The target is a type II toxin-antitoxin system YafQ family toxin from Gammaproteobacteria.

Target sequence: MKNKLRILKPSNQFKRDLKKYLTETISSDYLVVMSCLLKDEIIPEKYRDHALTGDLKGCRDCHIKPDLVLIYRDTGERIELLRLGSHSELF

Starting nanobody, numbered sequentially along the chain rather than by an antibody scheme: QVQLQESGGGLVQAGGSLRLSCAASGSIFRIIPMGWYRQAPGKQRELVAVIILGLPFYADSVKGRFTISRDNAKNTVYLQMDSLRPEDTAVYYCNAFIIGGGPGEYWGQGTQVTVSS

Folding the sequences together gives this model.
């Protein structure tokens, strides 16, 4: 029962961010958000997924935890995972 | 539901190598963290290695000697263990962190690795 899954592509910076936030990231919240992105499903409202503006126009912000932010770009078949970290570190 | 099957353990002399495999029998997407833990008699279970989104992480005690890898097409995670030492003797458990009714960790049954001097 396989729908066409999207490609999740971590950037080099995202990989460095993930190393820094590894323990916090390994959580049910991470799995919910990543599953939705992989399957092109709506991310639950609690994660506050929204489009960014200004210098980050074209990217989206999702709060995996209240202060663990994923910045990503949705190109259709590909999700580019760009940054992961606290709000103050990323903005 | 996910079931994890470890294999590849055994008896080996110090300095030798073993390769552990962990096959998942359910749907495991590449987003799911998978890894290896080990437990020696009388000790707490400790992290050996984890792989998430293709990025490996290792305990200091095994860094440079062990390599974790993942074959997403086969839903299988491997632990290549080189330069084995008697201190590596333990039961090795495969682990996957999966959504499924609370904090979802799934564990295999374990495979014994014994390193003789």
């Amino acid at each position: 029962m396989k729908n066409k899954l999207r490609i999740l592509k971590p950037s080099n910076q995202f990989k460095r961010d993930l190393k820094k936030y590894l323990t916090e990231t390994i959580s049910s919240d991470y799995l919910v958000v990543m599953s939705c992105l992989l399957k092109d499903e709506i991310i639950p409202e609690k994660y506050r997924d929204h489009a960014l503006t200004g210098d980050l126009k074209g990217c989206r912000d999702c709060h995996i935890k209240p202060d663990l932010v994923l910045i990503y770009r949705d190109t259709g078949e590909r999700i580019e995972l760009l940054r992961l970290g606290s709000h103050s570190e990323l903005f | 539901q996910v079931q994890l099957q470890e294999s590849g353990g055994g008896l080996v002399q110090a300095g030798g190598s073993l390769r552990l495999s962990c096959a998942a029998s359910g749907s495991i997407f590449r987003i799911i963290p998978m890894g290896w833990y080990r437990q020696a008699p009388g000790k707490q279970r400790e992290l050996v290695a984890v792989i998430i989104l293709g990025l490996p992480f290792y305990a200091d005690s095994v860094k440079g000697r062990f390599t974790i890898s993942r074959d997403n097409a086969k839903n299988t995670v491997y632990l290549q263990m080189d330069s084995l030492r008697p201190e590596d003797t333990a039961v090795y458990y495969c682990n996957a962190f999966i959504i499924g009714g609370g904090p979802g960790e799934y564990w295999g049954q374990g495979t014994q690795v014994t390193v003789s001097s």

All structures and outcomes here are computed predictions, and none has been measured in an experiment.

## Variant 1: F97->T

The mutation F97->T, in the binder's CDR3, is predicted to be tolerated, ranking about level with the starting design. The phenylalanine packs against target I26, S27 and L31, while the smaller threonine keeps S27 and L31 but loses I26. Elsewhere, binder P33 gains contact with target L31, and binder V50 and I52 with target L22, which may offset the loss. The starting design remains the best so far.

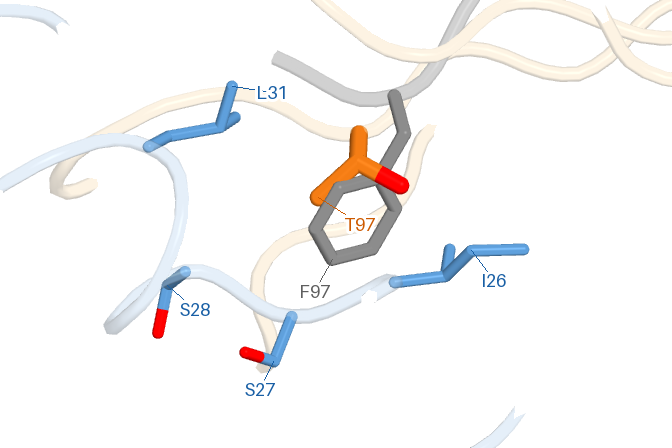
F97->T beside target I26, S27, S28 and L31, with the old side chain in gray, the new one in orange and target residues in blue. The close-ups each come from a single predicted structure, whose polar contacts are dashed; the text counts only contacts that most of the models share.

## Variant 2: F57->K

With F57->K in CDR2, the design ranks worse. The phenylalanine lies against K19 and L22 on a target helix, where its ring can cover both the leucine and the hydrocarbon stem of the lysine. The variant has no reliable predicted pose, so its contacts are unknown. Plausibly, a positive charge is unwelcome beside target K19 and is a poor substitute for the ring. F57 stays.

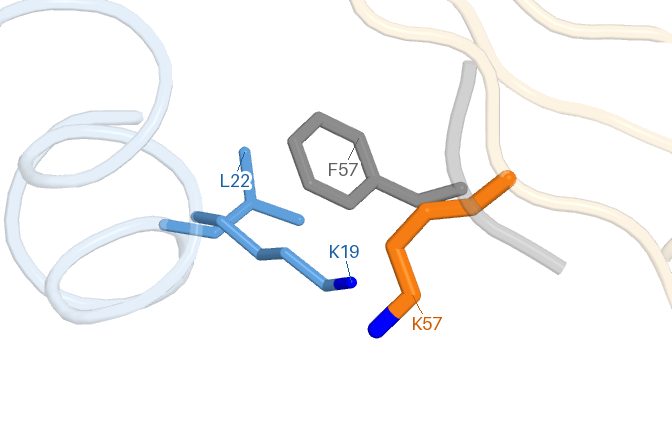
F57->K next to target K19 and L22.

## Variant 3: R30->Y

R30->Y, in CDR1, is predicted to stabilize the complex. The arginine hydrogen-bonds to the backbone of target R6, in a loop. The tyrosine instead bonds to the backbone of target L8, on a strand, and also packs against target L38. It probably suits this spot because it combines a polar tip for the backbone with a ring for the nonpolar surface nearby. This variant becomes the best design so far.

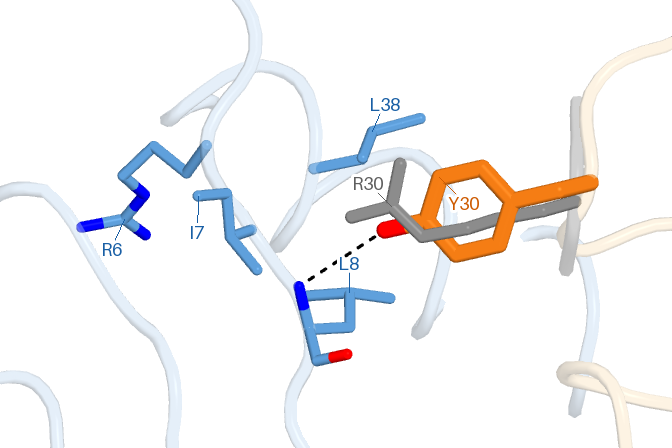
R30->Y among target R6, I7, L8 and L38.

## Variant 4: L53->V

Making the CDR2 mutation L53->V is predicted to be severely damaging. The leucine packs against F14 on a target helix, and with valine no convincing pose emerges. Valine is also hydrophobic, but it is shorter and branches closer to the backbone, so it may be unable to fill the same space against F14. The binder keeps L53.

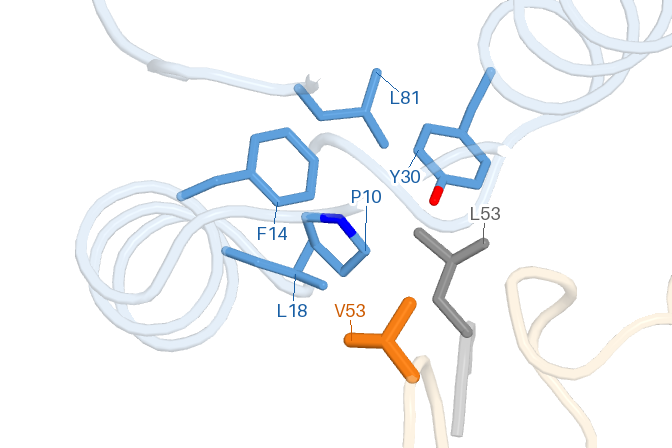
L53->V with target P10, F14, L18, Y30 and L81.

## Variant 5: F57->M

The variant carrying F57->M ranks far worse than the best design so far. Phenylalanine and methionine both pack against target L18, K19 and L22, so the contacts do not explain the drop. One possibility is that a flat, rigid ring covers this helix face better than a flexible chain does. Touching the same residues need not mean fitting them equally well, and F57 is retained.

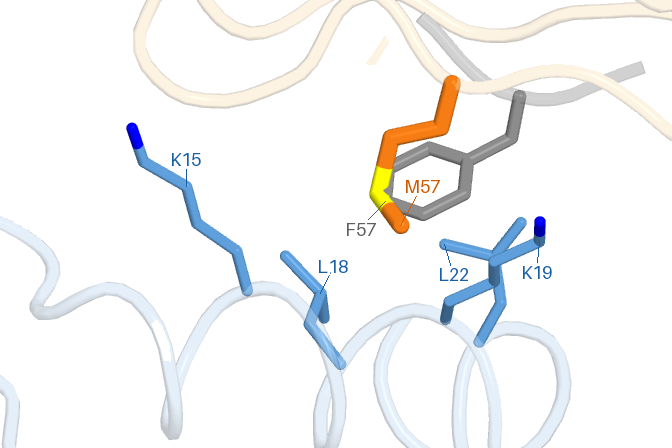
F57->M against target K15, L18, K19 and L22.

## Variant 6: I98->F, I99->L and G101->S

Together, the CDR3 mutations I98->F, I99->L and G101->S are predicted to be advantageous. Little changes at the interface: binder position 98 still only grazes target L31, position 99 still packs against it, and position 101 has no lasting target contact either way. The gain might come from a subtler fit or a better-supported loop, but the contacts do not show why, and no single mutation can take the credit. All three join binder Y30 in the new best design so far.

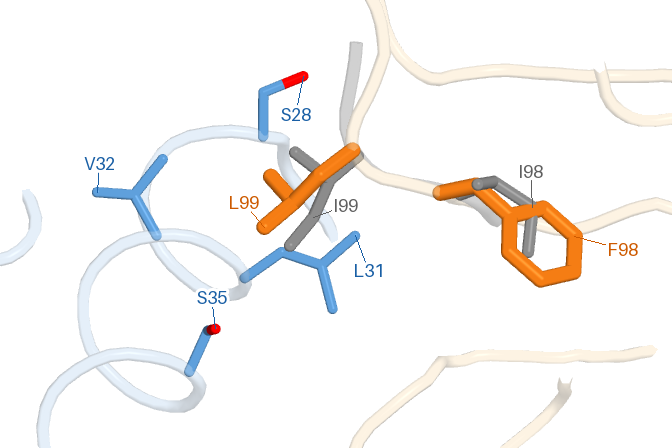
I99->L and I98->F near target S28, L31, V32 and S35.

## Variant 7: Y30->R, F98->I and L99->V

Combining Y30->R, F98->I and L99->V is predicted to destabilize the complex strongly. The binder's tyrosine bonds to the backbone of target L8 and packs against L8 and L38, whereas the arginine finds no steady partner. I98 brushes target L31 as F98 does, V99 packs against target S28 as well as L31, and binder V50 loses target L22. Losing the tyrosine's contacts is a likely contributor, though the effects cannot be separated here. None of these mutations is kept.

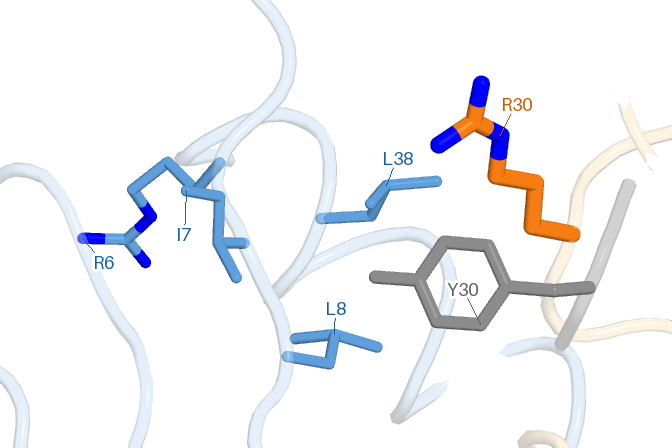
Y30->R beside target R6, I7, L8 and L38.

## Variant 8: L53->W

L53->W leaves the design ranking much worse. The tryptophan packs against target L8 and P10 instead of F14, and CDR1 suffers too. Binder Y30 loses its hydrogen bond to target L8, while binder I31 loses its backbone bond to the target's Y30 and its packing against S35. The bulky ring seems to disturb the neighbouring loop's fit. Taken with the valine result, this suggests a site that needs leucine's size and shape, so L53 stays.

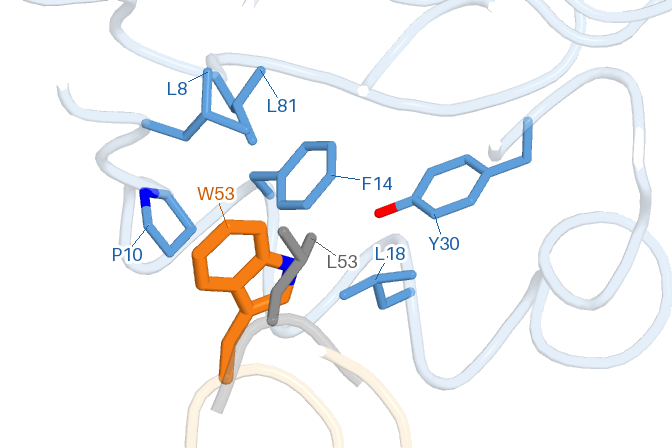
L53->W among target L8, P10, F14, L18, Y30 and L81.

## Variant 9: Y30->T

The CDR1 mutation Y30->T is predicted to be damaging. Threonine makes no steady contact with the target, giving up both the hydrogen bond to the L8 backbone and the packing against L8 and L38. It has a hydroxyl, as tyrosine does, but probably lacks the reach to use it here, and it has no ring to lay against the leucines. The tyrosine is retained.

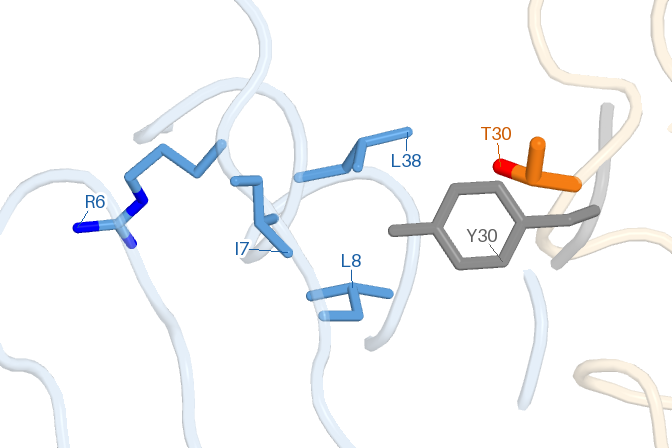
Y30->T near target R6, I7, L8 and L38.

## Variant 10: Y30->R, P33->R and L99->I

A variant with Y30->R, P33->R and L99->I ranks far worse. No dependable pose is predicted, so only the old contacts can guide us. Besides removing the binder's tyrosine and altering its contact with target L31, the variant replaces a proline that packs against target I26 and Y30. A long, charged arginine could fit that largely nonpolar spot badly, but its share of the damage is unknown. The best design so far is unchanged.

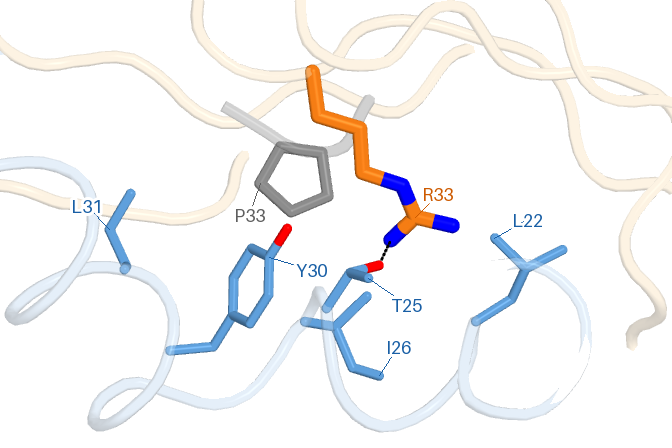
P33->R with target L22, T25, I26, Y30 and L31.

## Variant 11: Y30->R, F98->I and L99->I

Restoring the starting residues through Y30->R, F98->I and L99->I is predicted to be highly damaging. The arginine again has no stable contact in place of the tyrosine's hold on target L8 and L38. I98 still skims target L31, and I99 packs against V32 in addition to L31. Only S101 now differs from the starting design, so it evidently cannot sustain the earlier gains alone. The variant is set aside.

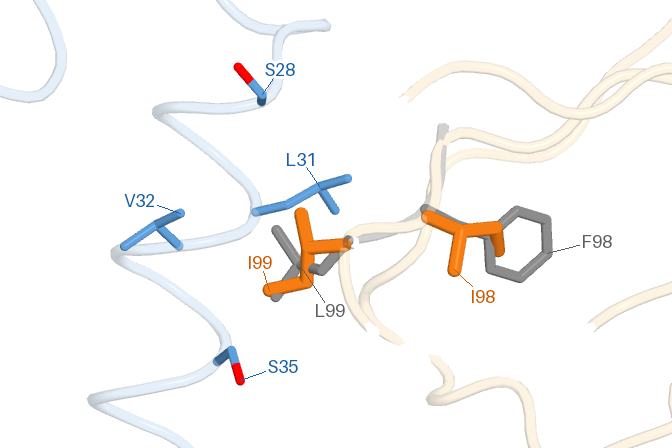
L99->I and F98->I beside target S28, L31, V32 and S35.

## Variant 12: Y30->V, L53->Y and P103->Q

Introducing Y30->V, L53->Y and P103->Q is predicted to destabilize the complex greatly. The variant cannot be placed on the target with confidence. It replaces the tyrosine that meets target L8 and L38, the leucine on target F14, and a CDR3 proline that only grazes target S28. Positions 30 and 53 have each proved sensitive alone, making them reasonable suspects, though neither is isolated here. All three mutations are dropped.

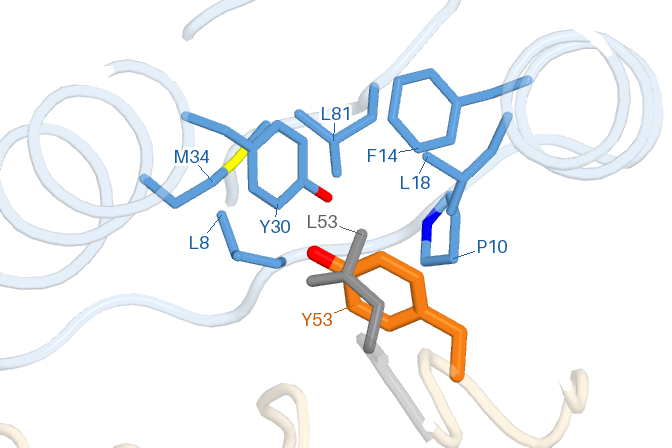
L53->Y surrounded by target L8, P10, F14, L18, Y30, M34 and L81.

## Variant 13: Y30->R

On its own, Y30->R ranks worse. The arginine recovers its original hydrogen bond to the backbone of target R6, but this does not appear to replace the tyrosine's bond to L8 and packing against L8 and L38. The drop is smaller than in variants 7 and 11, which also change binder positions 98 and 99. That suggests F98, L99 or the pair contributes something of its own. The binder keeps its tyrosine.

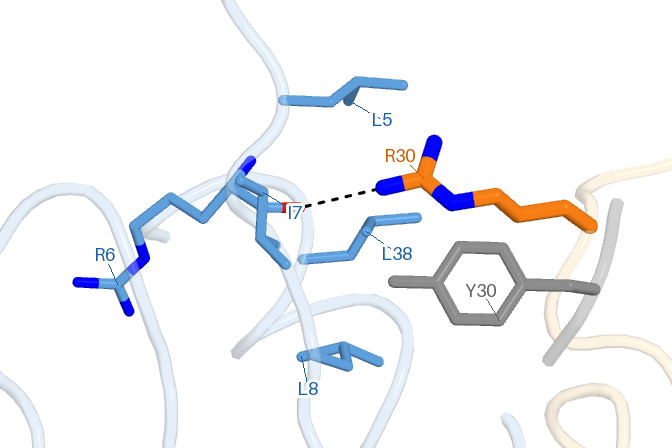
Y30->R alongside target L5, R6, I7, L8 and L38.

## Variant 14: F29->V, Y30->R and F97->E

The set F29->V, Y30->R and F97->E is predicted to be very damaging, and the binder adopts a different pose. Before, F29 packs against target L5 and L38, binder Y30 against L8 and L38, and F97 against I26 and S27. Afterwards, V29 has no steady contact, R30 brushes target T75 and E80, and E97 packs against target N12 and hydrogen-bonds to it, including its backbone. These new bonds belong to another arrangement and apparently do not compensate for the lost aromatic packing. Nothing is carried forward.

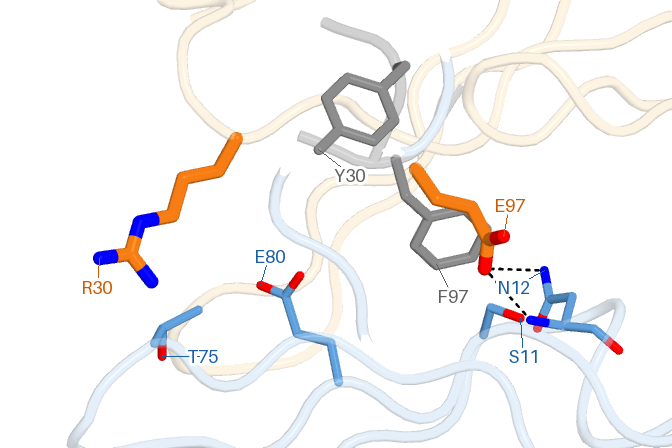
F97->E and Y30->R near target S11, N12, T75 and E80, with the old binder laid onto the new pose.

## Variant 15: Y30->R, P33->E and F97->L

With Y30->R, P33->E and F97->L, the design ranks much worse and yields no trustworthy pose. The mutations replace the binder's tyrosine along with P33 and F97, which both pack against target I26. A glutamate at position 33 might be costly to bury against target I26 and Y30, as an arginine might. Both variants also lose the binder's tyrosine, however, so the case against charge there is indirect. The best design so far stands.

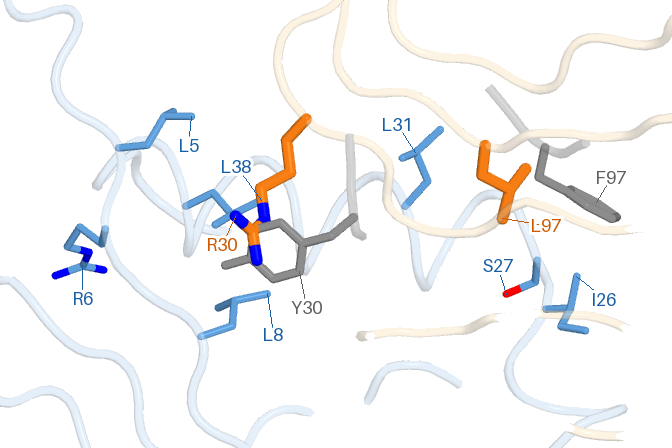
F97->L and Y30->R with target L5, R6, L8, I26, S27, L31 and L38.

## Variant 16: I32->L

I32->L, in CDR1, is predicted to destabilize the complex. The leucine packs against target L31, which the isoleucine hardly reaches. Meanwhile, contact with target S35 passes from binder I31 to binder L99. The altered branching may shift how CDR1 sits on the target helix, although these contacts do not clearly account for the result. Added packing is no guarantee of a better design, and I32 stays.

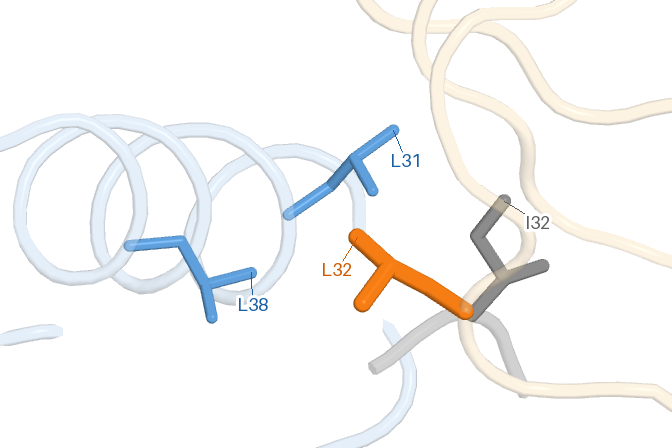
I32->L near target L31 and L38.

## Variant 17: L55->R

For L55->R in CDR2, the predicted effect is severely damaging. The leucine packs against target K15, presumably along its hydrocarbon stem, and with arginine no reliable pose is found. The mutation would bring a positive charge to a helix that already carries K15, R16 and K19, so repulsion is a plausible cause, as it is for F57->K. L55 is kept.

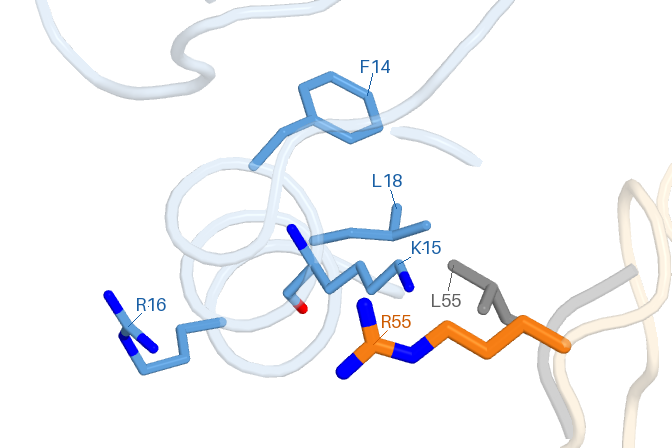
L55->R beside target F14, K15, R16 and L18, with the variant laid onto the earlier design's pose.

## Variant 18: F57->Y, L99->F and P103->N

The combination F57->Y, L99->F and P103->N ranks worse. Y57 preserves the packing against target L18, K19 and L22 and adds a hydrogen bond to the K15 backbone. F99 leaves target L31 for I26, S27 and S28, while binder F97 loses S27, and N103 lacks even the proline's light touch on S28. The CDR3 rearrangement may outweigh the new bond, but the effect of Y57 alone is unknown. These mutations are not adopted.

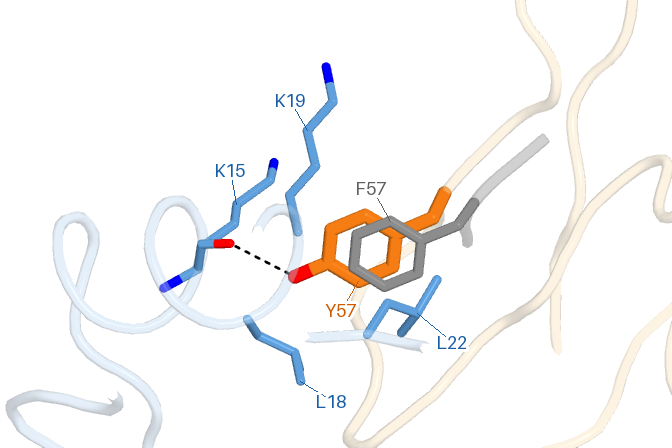
F57->Y against target K15, L18, K19 and L22.

## The resulting design

The best design overall is variant 6, which carries R30->Y, I98->F, I99->L and G101->S. It ranks far better than the starting design, and its interface is predicted with confidence.

Final sequence: QVQLQESGGGLVQAGGSLRLSCAASGSIFYIIPMGWYRQAPGKQRELVAVIILGLPFYADSVKGRFTISRDNAKNTVYLQMDSLRPEDTAVYYCNAFFLGSGPGEYWGQGTQVTVSS

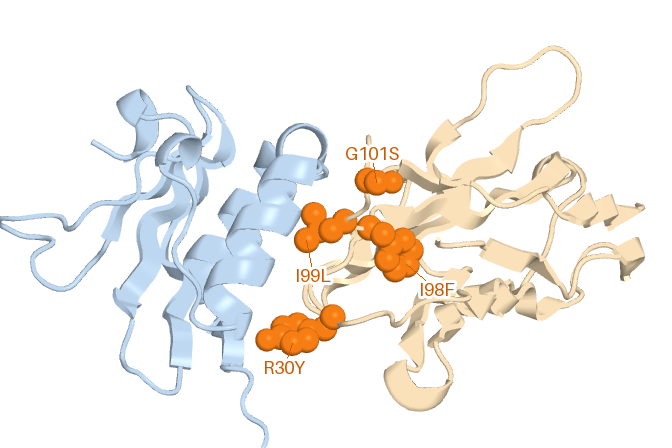
The whole final complex, with the target in pale blue, the binder in pale orange and the side chains that differ from the start as orange spheres.

## What this target wants from a binder

The predictions favor a mostly hydrophobic binding surface supported by hydrogen bonds involving the backbone. In CDR1, they prefer tyrosine at position 30, where it bonds to target L8 and packs against L8 and L38, over arginine or threonine. Around it, binder F29 covers target L5 and L38, and P33 meets target I26 and Y30. Binder I31 bonds through its backbone to the target's Y30 while packing against L31, M34 and S35. Isoleucine is preferred to leucine at position 32.

In CDR2, they favor leucine at 53 against target F14, leucine at 55 against K15, and phenylalanine at 57 across L18, K19 and L22, with binder V50 and I52 extending the nonpolar patch. In CDR3, F98, L99 and S101 are favored as a group, with L99 on target L31, and binder G104 adds a backbone hydrogen bond to target S28. Position 97 accepts threonine as well as phenylalanine, at least in the starting design.

The predictions argue against positive charge at binder positions 55 and 57, a smaller or much bulkier side chain at 53, and a flexible methionine in place of the ring at 57. Less directly, they also discourage charge at 33. Above all, they favor side chains whose shape fits the site, since an extra contact or hydrogen bond does not reliably improve the ranking.